# Side-chain replacements in a minibinder against an Erwinia tracheiphila phage protein

The target is a phage protein from Erwinia tracheiphila.

Target sequence: MPAKLLMKEILQVTPDSKAELVIWEVDPAVKTSNHKYKYRLAYIVSNTCVVRYDNEAGKGDHKHIGDTEVKTIFTTVQQLLKDFWTDVKIFQR

Starting minibinder: MKGLIRSLLNLDGSSPESIASKLVSAVAFLAELDEEEAESFRREFKRSLRESGRTEEEIRRIKDLLEALAEDWSPEQKEFVRSVFRDYR

A model of the two together, with the target as the first chain:
């Protein structure tokens, strides 16, 4: 019934950017997902969220890259985090 | 990305939950490091953990949190994390 917090961290990436990572294990699963996790991963540059991965209510697994919203396919927490950091690295350029 | 590595290695004042989160993040980031860099990170993380003065109860809490997130880890990733705690007493 209650969500179980598995990850909650804020990581400084550069002096003017940070990553905020939150992952819950939920039972029952989020309605639009066939996995047991609820998450929000955000990369924020000078108060603007430029990369976000989430599966919040009703939208399923998706990401926002700047102004573009794209559906994603969830496999594992590890792959989710790896994909997130890949997108962050691209923005670092 | 040097700033990220430094954030992941800074365990001073971190809660067991934060330490576990940092290690999980590091595992996800390891693919961006060559073998030498990954080994250096492991050594530094282990040293930072030892220097942070954690009790056995805190270490157990960290391990429990990691187990909840590790079910999809490869044997190599699991061994990487286990090596961080192997000599911790």
């Amino acid at each position: 019934m209650p969500a179980k917090l598995l990850m909650k961290e804020i990581l400084q990436v550069t002096p003017d950017s940070k990553a905020e990572l939150v992952i819950w294990e939920v039972d029952p699963a989020v309605k639009t997902s066939n996995h047991k996790y609820k998450y929000r991963l955000a990369y924020i540059v000078s108060n603007t969220c430029v990369v976000r991965y989430d599966n919040e209510a009703g939208k399923g697994d998706h990401k926002h890259i700047g102004d573009t919203e794209v559906k994603t396919i969830f496999t594992t927490v590890q792959q989710l985090l790896k994909d997130f950091w890949t997108d962050v690295k691209i923005f670092q350029r | 990305m040097k700033g990220l590595i430094r954030s992941l290695l800074n365990l001073d004042g971190s809660s067991p939950e934060s330490i576990a989160s940092k290690l999980v993040s590091a595992v996800a980031f390891l693919a961006e490091l060559d073998e030498e860099e990954a080994e250096s990170f492991r050594r530094e993380f282990k040293r930072s953990l030892r220097e942070s003065g954690r009790t056995e109860e805190e270490i157990r809490r960290i391990k429990d949190l990691l187990e909840a997130l590790a079910e999809d880890w490869s044997p190599e990733q699991k061994e990487f994390v286990r090596s961080v705690f192997r000599d911790y007493r």

All structures and binding effects described here are computed estimates that only experiments could confirm.

## The binder's loops and flanking helices

The first mutant, E71N, replaces a binder loop glutamate that forms a salt bridge with target K36. Predicted binding is unchanged, and the starting design is retained. N71 has no lasting contact with the target, which suggests that the salt bridge contributes little.

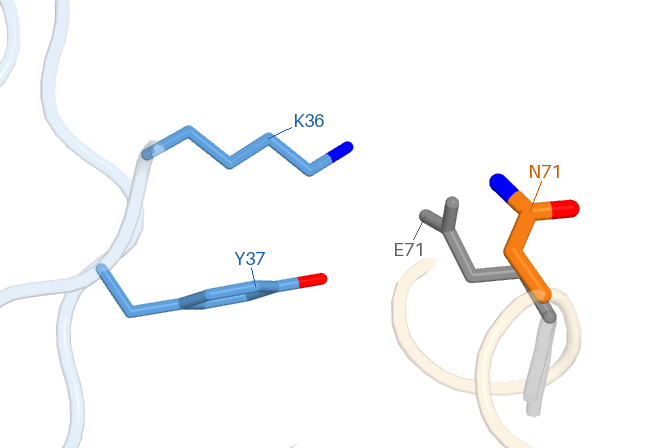
E71N beside target K36 and Y37, with the old side chain in gray, the new one in orange and target residues in blue. Each close-up shows one of several predicted models, with close polar atoms joined by dashes; some don't hold up in repeat predictions, and the text doesn't count them.

In helix 1, G3D adds a side chain where glycine only grazes target Q12 and V13. The predicted effect is neutral. D3 rests against target T14 and P15, but a short, charged group may gain little from that surface.

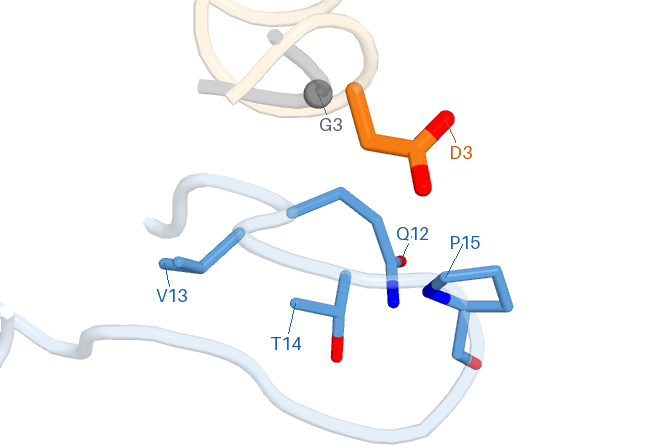
G3D with target Q12, V13, T14 and P15.

V24T puts a hydroxyl on a helix 2 side chain that lies against target M7. This leaves predicted binding unchanged. Threonine keeps the contact, probably because its branched shape closely resembles that of valine.

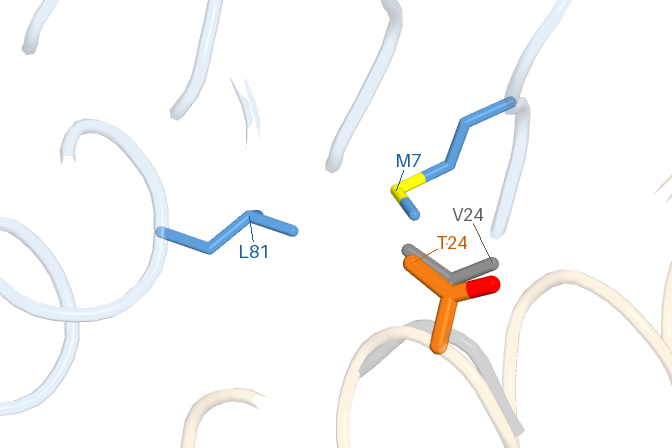
V24T with target M7 and L81.

The loop residue D72, which leans on target T76, is replaced in D72H. Predicted binding stays level. Histidine also meets T76, so a negative charge appears unnecessary here.

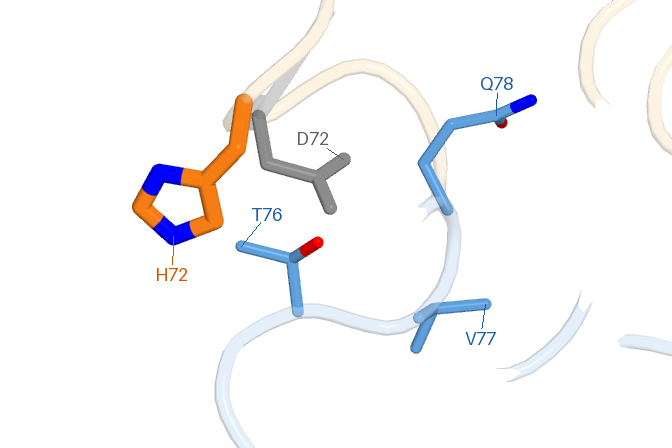
D72H with target T76, V77 and Q78.

Q77H exchanges a helix 5 glutamine that hydrogen-bonds to target Q78. The predicted effect is again neutral. H77 scarcely reaches Q78, but binder W73 and the backbone of binder V27 now hydrogen-bond to it, perhaps in compensation.

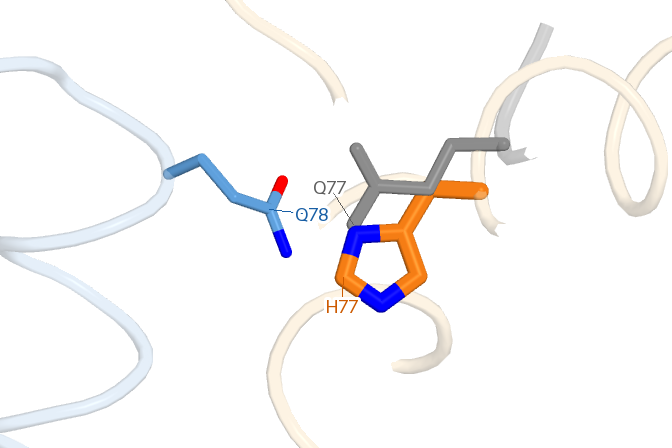
Q77H with target Q78.

D72V returns to the aspartate that contacts target T76. Predicted binding is reduced, and the binder cannot be placed reliably, so no contacts are available to explain why. Since histidine is tolerated, valine's branching near the backbone or its lack of polar groups is a likelier cause than the lost charge.

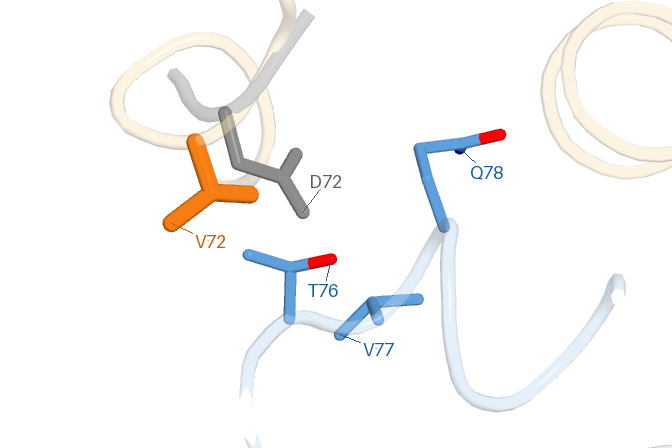
D72V with target T76, V77 and Q78.

L69M+W73Q alters a helix 4 leucine touching target L6 and V77, together with a loop tryptophan touching target Q78. Predicted binding is unchanged. M69 keeps L6 but loses V77, and Q73 still meets Q78, suggesting that the aromatic ring is dispensable in this pairing. The starting sequence remains the best design so far.

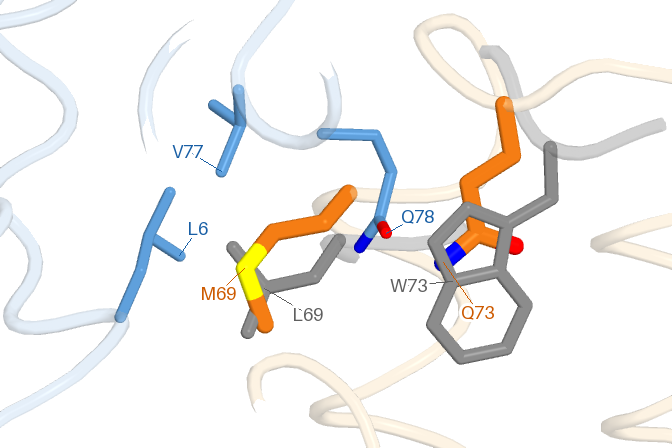
L69M+W73Q with target L6, V77 and Q78.

## Helix 2 and the adjoining loop

S25R introduces arginine where a small serine lightly touches target M7, L11, L21 and W85. The predicted effect is strongly negative, and no dependable model of the complex emerges. These target residues form a hydrophobic patch, where burying a long, charged side chain would probably be costly.

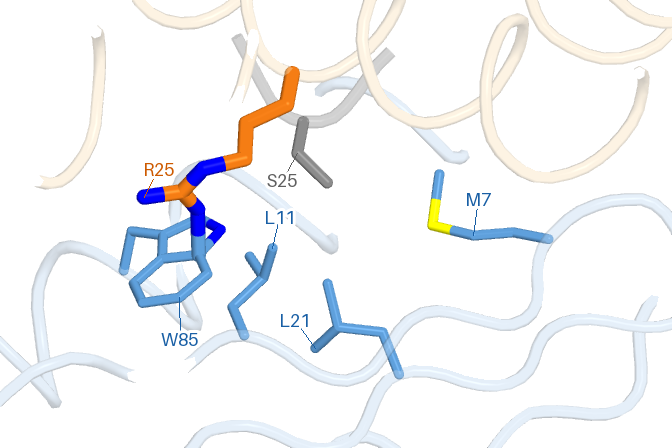
S25R with target M7, L11, L21 and W85.

One helical turn along, A28R replaces an alanine seated against target L81. Predicted binding is reduced. Arginine lies against target K82 and W85 instead, and binder K22 loses its contact with target L11. The site may be too tight for arginine, and the positive charge of K82 may also disfavor it.

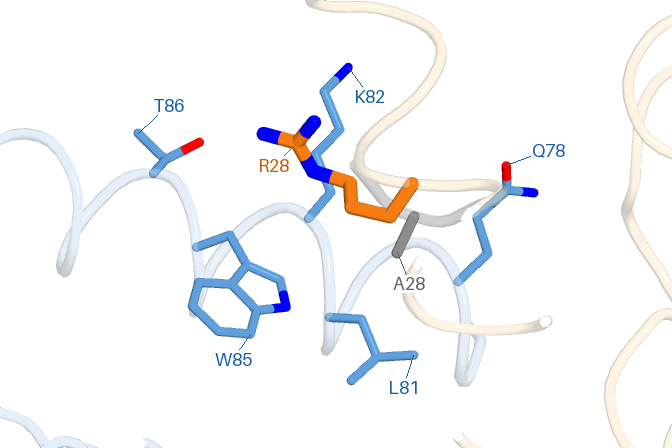
A28R with target L81, K82 and W85.

V27I enlarges a valine that only brushes target Q78. Predicted binding is improved, making this mutant the best design so far. Isoleucine also just brushes Q78, so its own contacts do not explain the gain. A subtle repositioning may be responsible: binder A28 now meets target K82, and binder E32 and D72 hydrogen-bond to target T86 and Q78, respectively, although some packing is lost elsewhere.

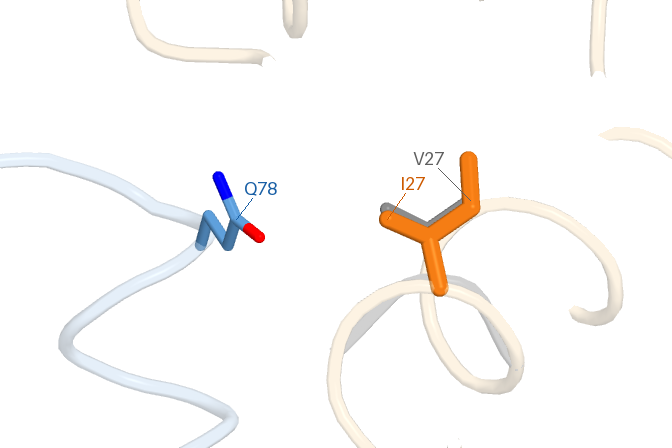
V27I with target Q78.

On the V27I background, E32P+A68G replaces a loop glutamate that hydrogen-bonds to target T86 and forms a salt bridge with K89, and a helix 4 alanine that skims target L6 and Y37. The predicted effect is negative. P32 loses those polar interactions, and binder D72 and Q77 lose their hydrogen bonds to target Q78. Proline may also constrain the loop and glycine loosen the helix, but their effects cannot be separated.

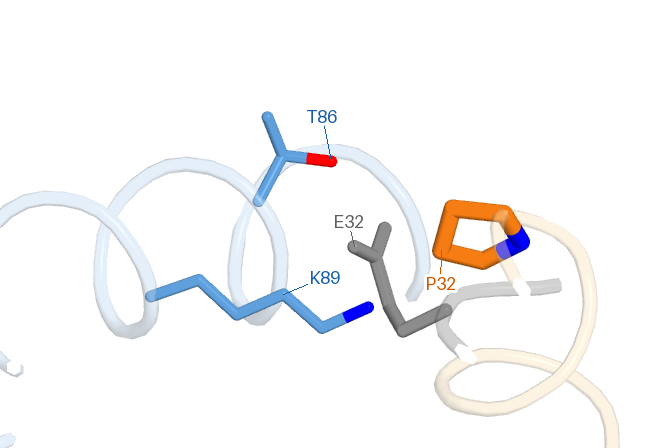
E32P with target T86 and K89.

S21A removes the hydroxyl of a serine that hydrogen-bonds to the backbone of target K8 and contacts E9. Predicted binding is unchanged, and serine is retained. Alanine settles against target M7, so nonpolar packing may offset the missing hydrogen bond.

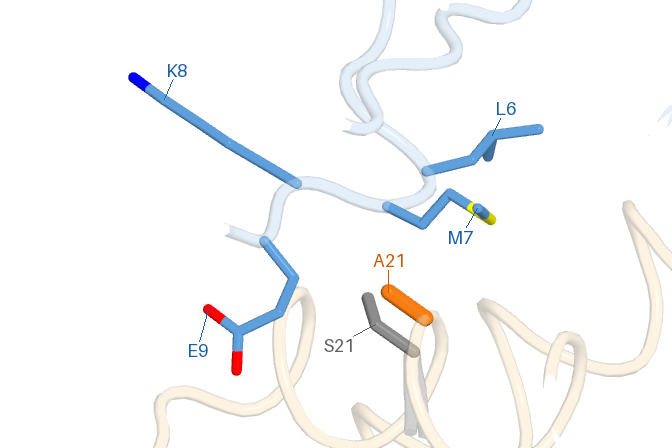
S21A with target L6, M7, K8 and E9.

## Helices 1 and 2 along the target strand

L4I rearranges the branching of a helix 1 leucine lodged against target L11, V13 and W85. Predicted binding is reduced. Isoleucine keeps V13 and W85 and gains a backbone hydrogen bond with target Q12, but it loses L11. Leucine's shape seems better suited to spanning this surface.

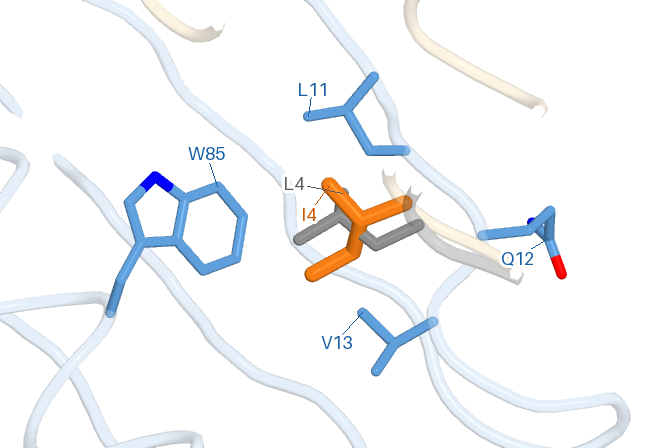
L4I with target L11, Q12, V13 and W85.

G3E+L4F replaces that same leucine along with the glycine that grazes target Q12 and V13. Together they have a negative predicted effect. E3 reaches target P15 and F4 keeps leucine's partners, but binder V24 and F29 part from target M7 and W85, respectively, and binder R61 approaches the like-charged target K4. Because an acidic residue at position 3 is tolerated in the starting design, phenylalanine's bulk is the likelier cause, though it is not tested alone.

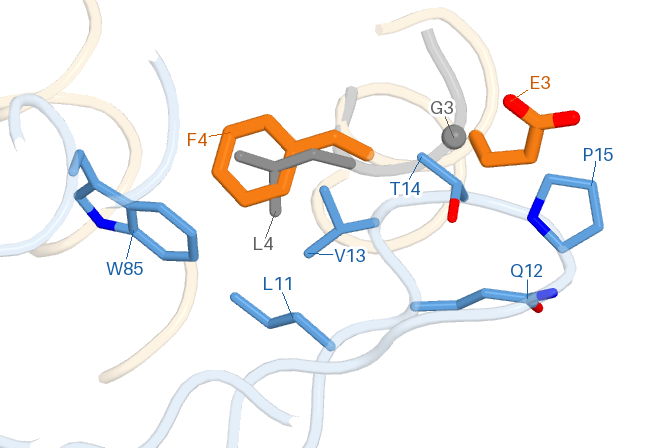
G3E+L4F with target L11, V13, P15 and W85.

S25I revisits the serine at the edge of contact with target M7, L11, L21 and W85. The predicted effect is positive, and S25I joins V27I in the best design so far. Isoleucine packs against all of these residues as well as target E9. The contrast with arginine suggests an underfilled hydrophobic pocket that rewards added volume when it is compact and nonpolar.

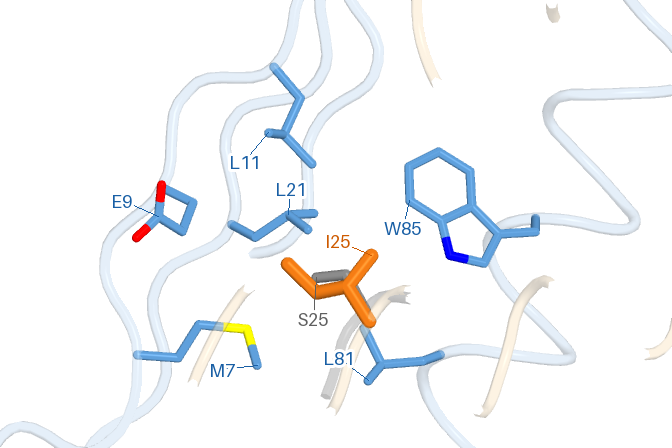
S25I with target M7, E9, L11, L21 and W85.

Next to it, V24L lengthens the side chain resting on target M7. Relative to S25I+V27I, predicted binding is reduced. Leucine still touches M7, and new contacts appear elsewhere, so the contacts offer no clear explanation. The tolerance of threonine suggests that this position prefers a short, β-branched shape.

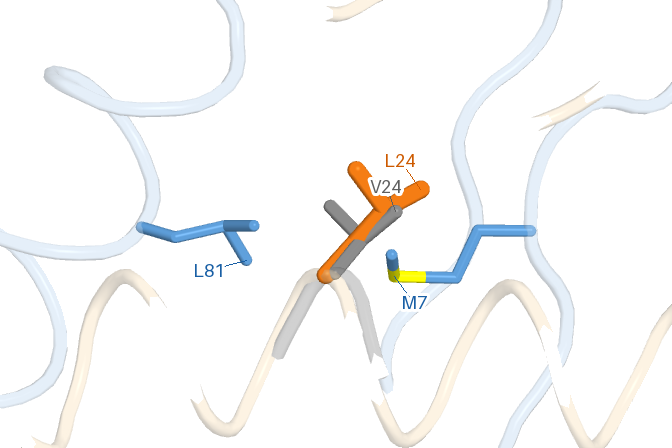
V24L with target M7 and L81.

L8K substitutes lysine for a helix 1 leucine in contact with target L11. The predicted effect is negative. Lysine finds no stable partner, binder S7 loses both target L11 and its hydrogen bond to the Q12 backbone, and binder I25 loses target M7. A charge here probably unsettles the nonpolar packing around L11.

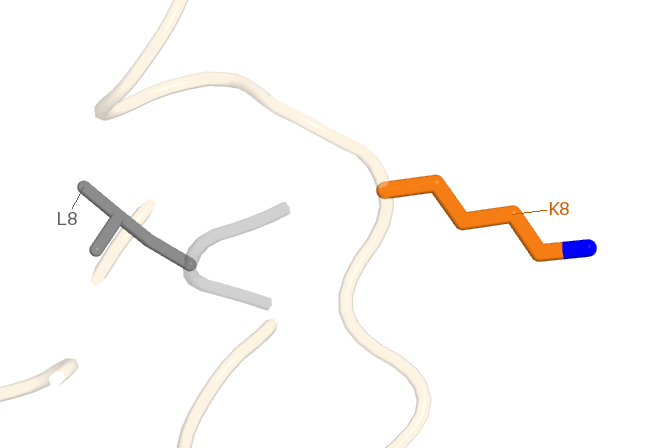
L8K, with the old binder superimposed on the new pose and no target residue near enough to draw.

## The ends of the target strand and the target helix

G3Y+L65R replaces the glycine near target Q12 and V13 and a helix 4 leucine that has no persistent target contact. Predicted binding is improved, and both replacements enter the best design so far. Y3 lies across target Q12, T14 and P15, while R65 touches target L6 and hydrogen-bonds to the backbone of L5 and L6. Binder F29 gains target L21, L81 and F84, although binder I25 loses W85. An aromatic ring suits packing against proline, and arginine can reach exposed backbone carbonyls, so either replacement or both could account for the gain.

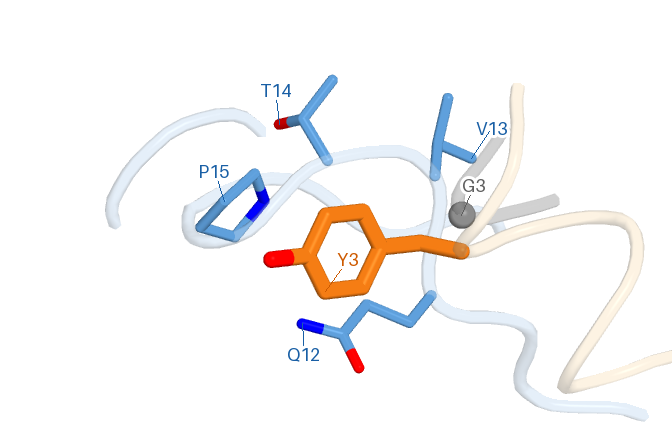
G3Y with target Q12, V13, T14 and P15.

F29Y+E32H changes the helix 2 phenylalanine nestled among target L21, L81, F84 and W85, and the glutamate paired with target K89. Predicted binding is unchanged, so neither replacement is kept. Of phenylalanine's partners, Y29 retains only W85, whereas H32 lies against target W85, T86 and K89 and makes a backbone hydrogen bond to K89. Binder I25 also picks up target L81 and W85, so gains and losses may cancel.

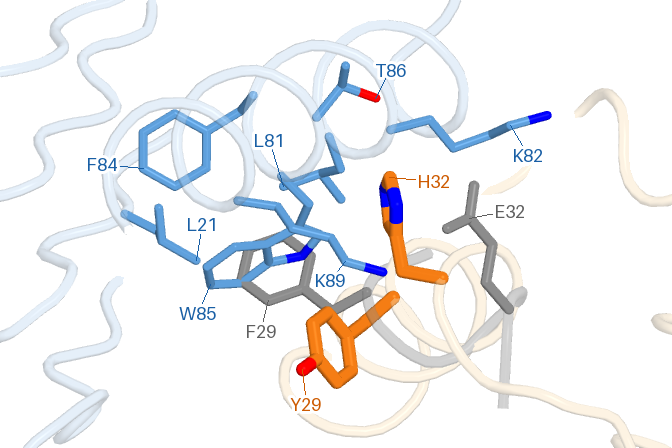
F29Y+E32H with target L21, L81, F84, W85, T86 and K89.

## The interface as a whole

The overall best design is G3Y+S25I+V27I+L65R, whose predicted binding is greatly improved over the start and whose interface is modelled with confidence.

Final minibinder: MKYLIRSLLNLDGSSPESIASKLVIAIAFLAELDEEEAESFRREFKRSLRESGRTEEEIRRIKDRLEALAEDWSPEQKEFVRSVFRDYR

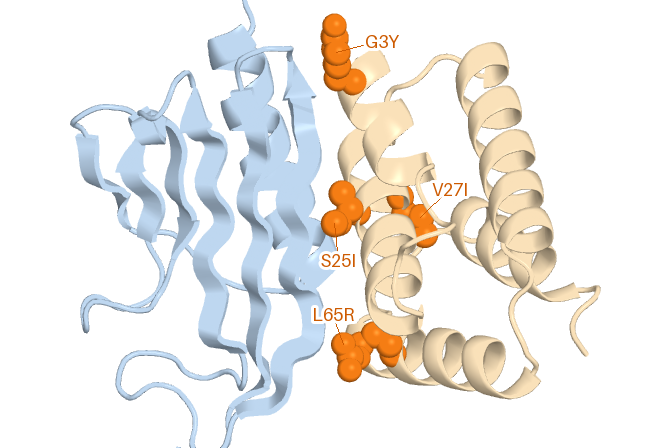
The final complex, with the target in pale blue, the binder in pale orange and side chains that differ from the start as orange spheres.

The predictions favor a binder that covers the hydrophobic surface of target M7, L11, L21, L81 and W85 with closely fitting side chains. These are leucine at binder positions 4 and 8, a short β-branched residue at 24, isoleucine at 25 and a small residue at 28, with F29 completing the modelled core. Isoleucine is also favored at 27, apparently for indirect reasons.

Around this core, the predictions favor the combination of Y3, against target Q12, T14 and P15, and R65, against the backbone of target L5 and L6. Binder positions 21, 71 and 77 seem less demanding, as each gives up a polar interaction at no evident cost, and position 72 accepts aspartate or histidine. The modelled results argue against long, positively charged residues at 8, 25 and 28, isoleucine at 4, leucine at 24, valine at 72, and the pairs G3E+L4F and E32P+A68G.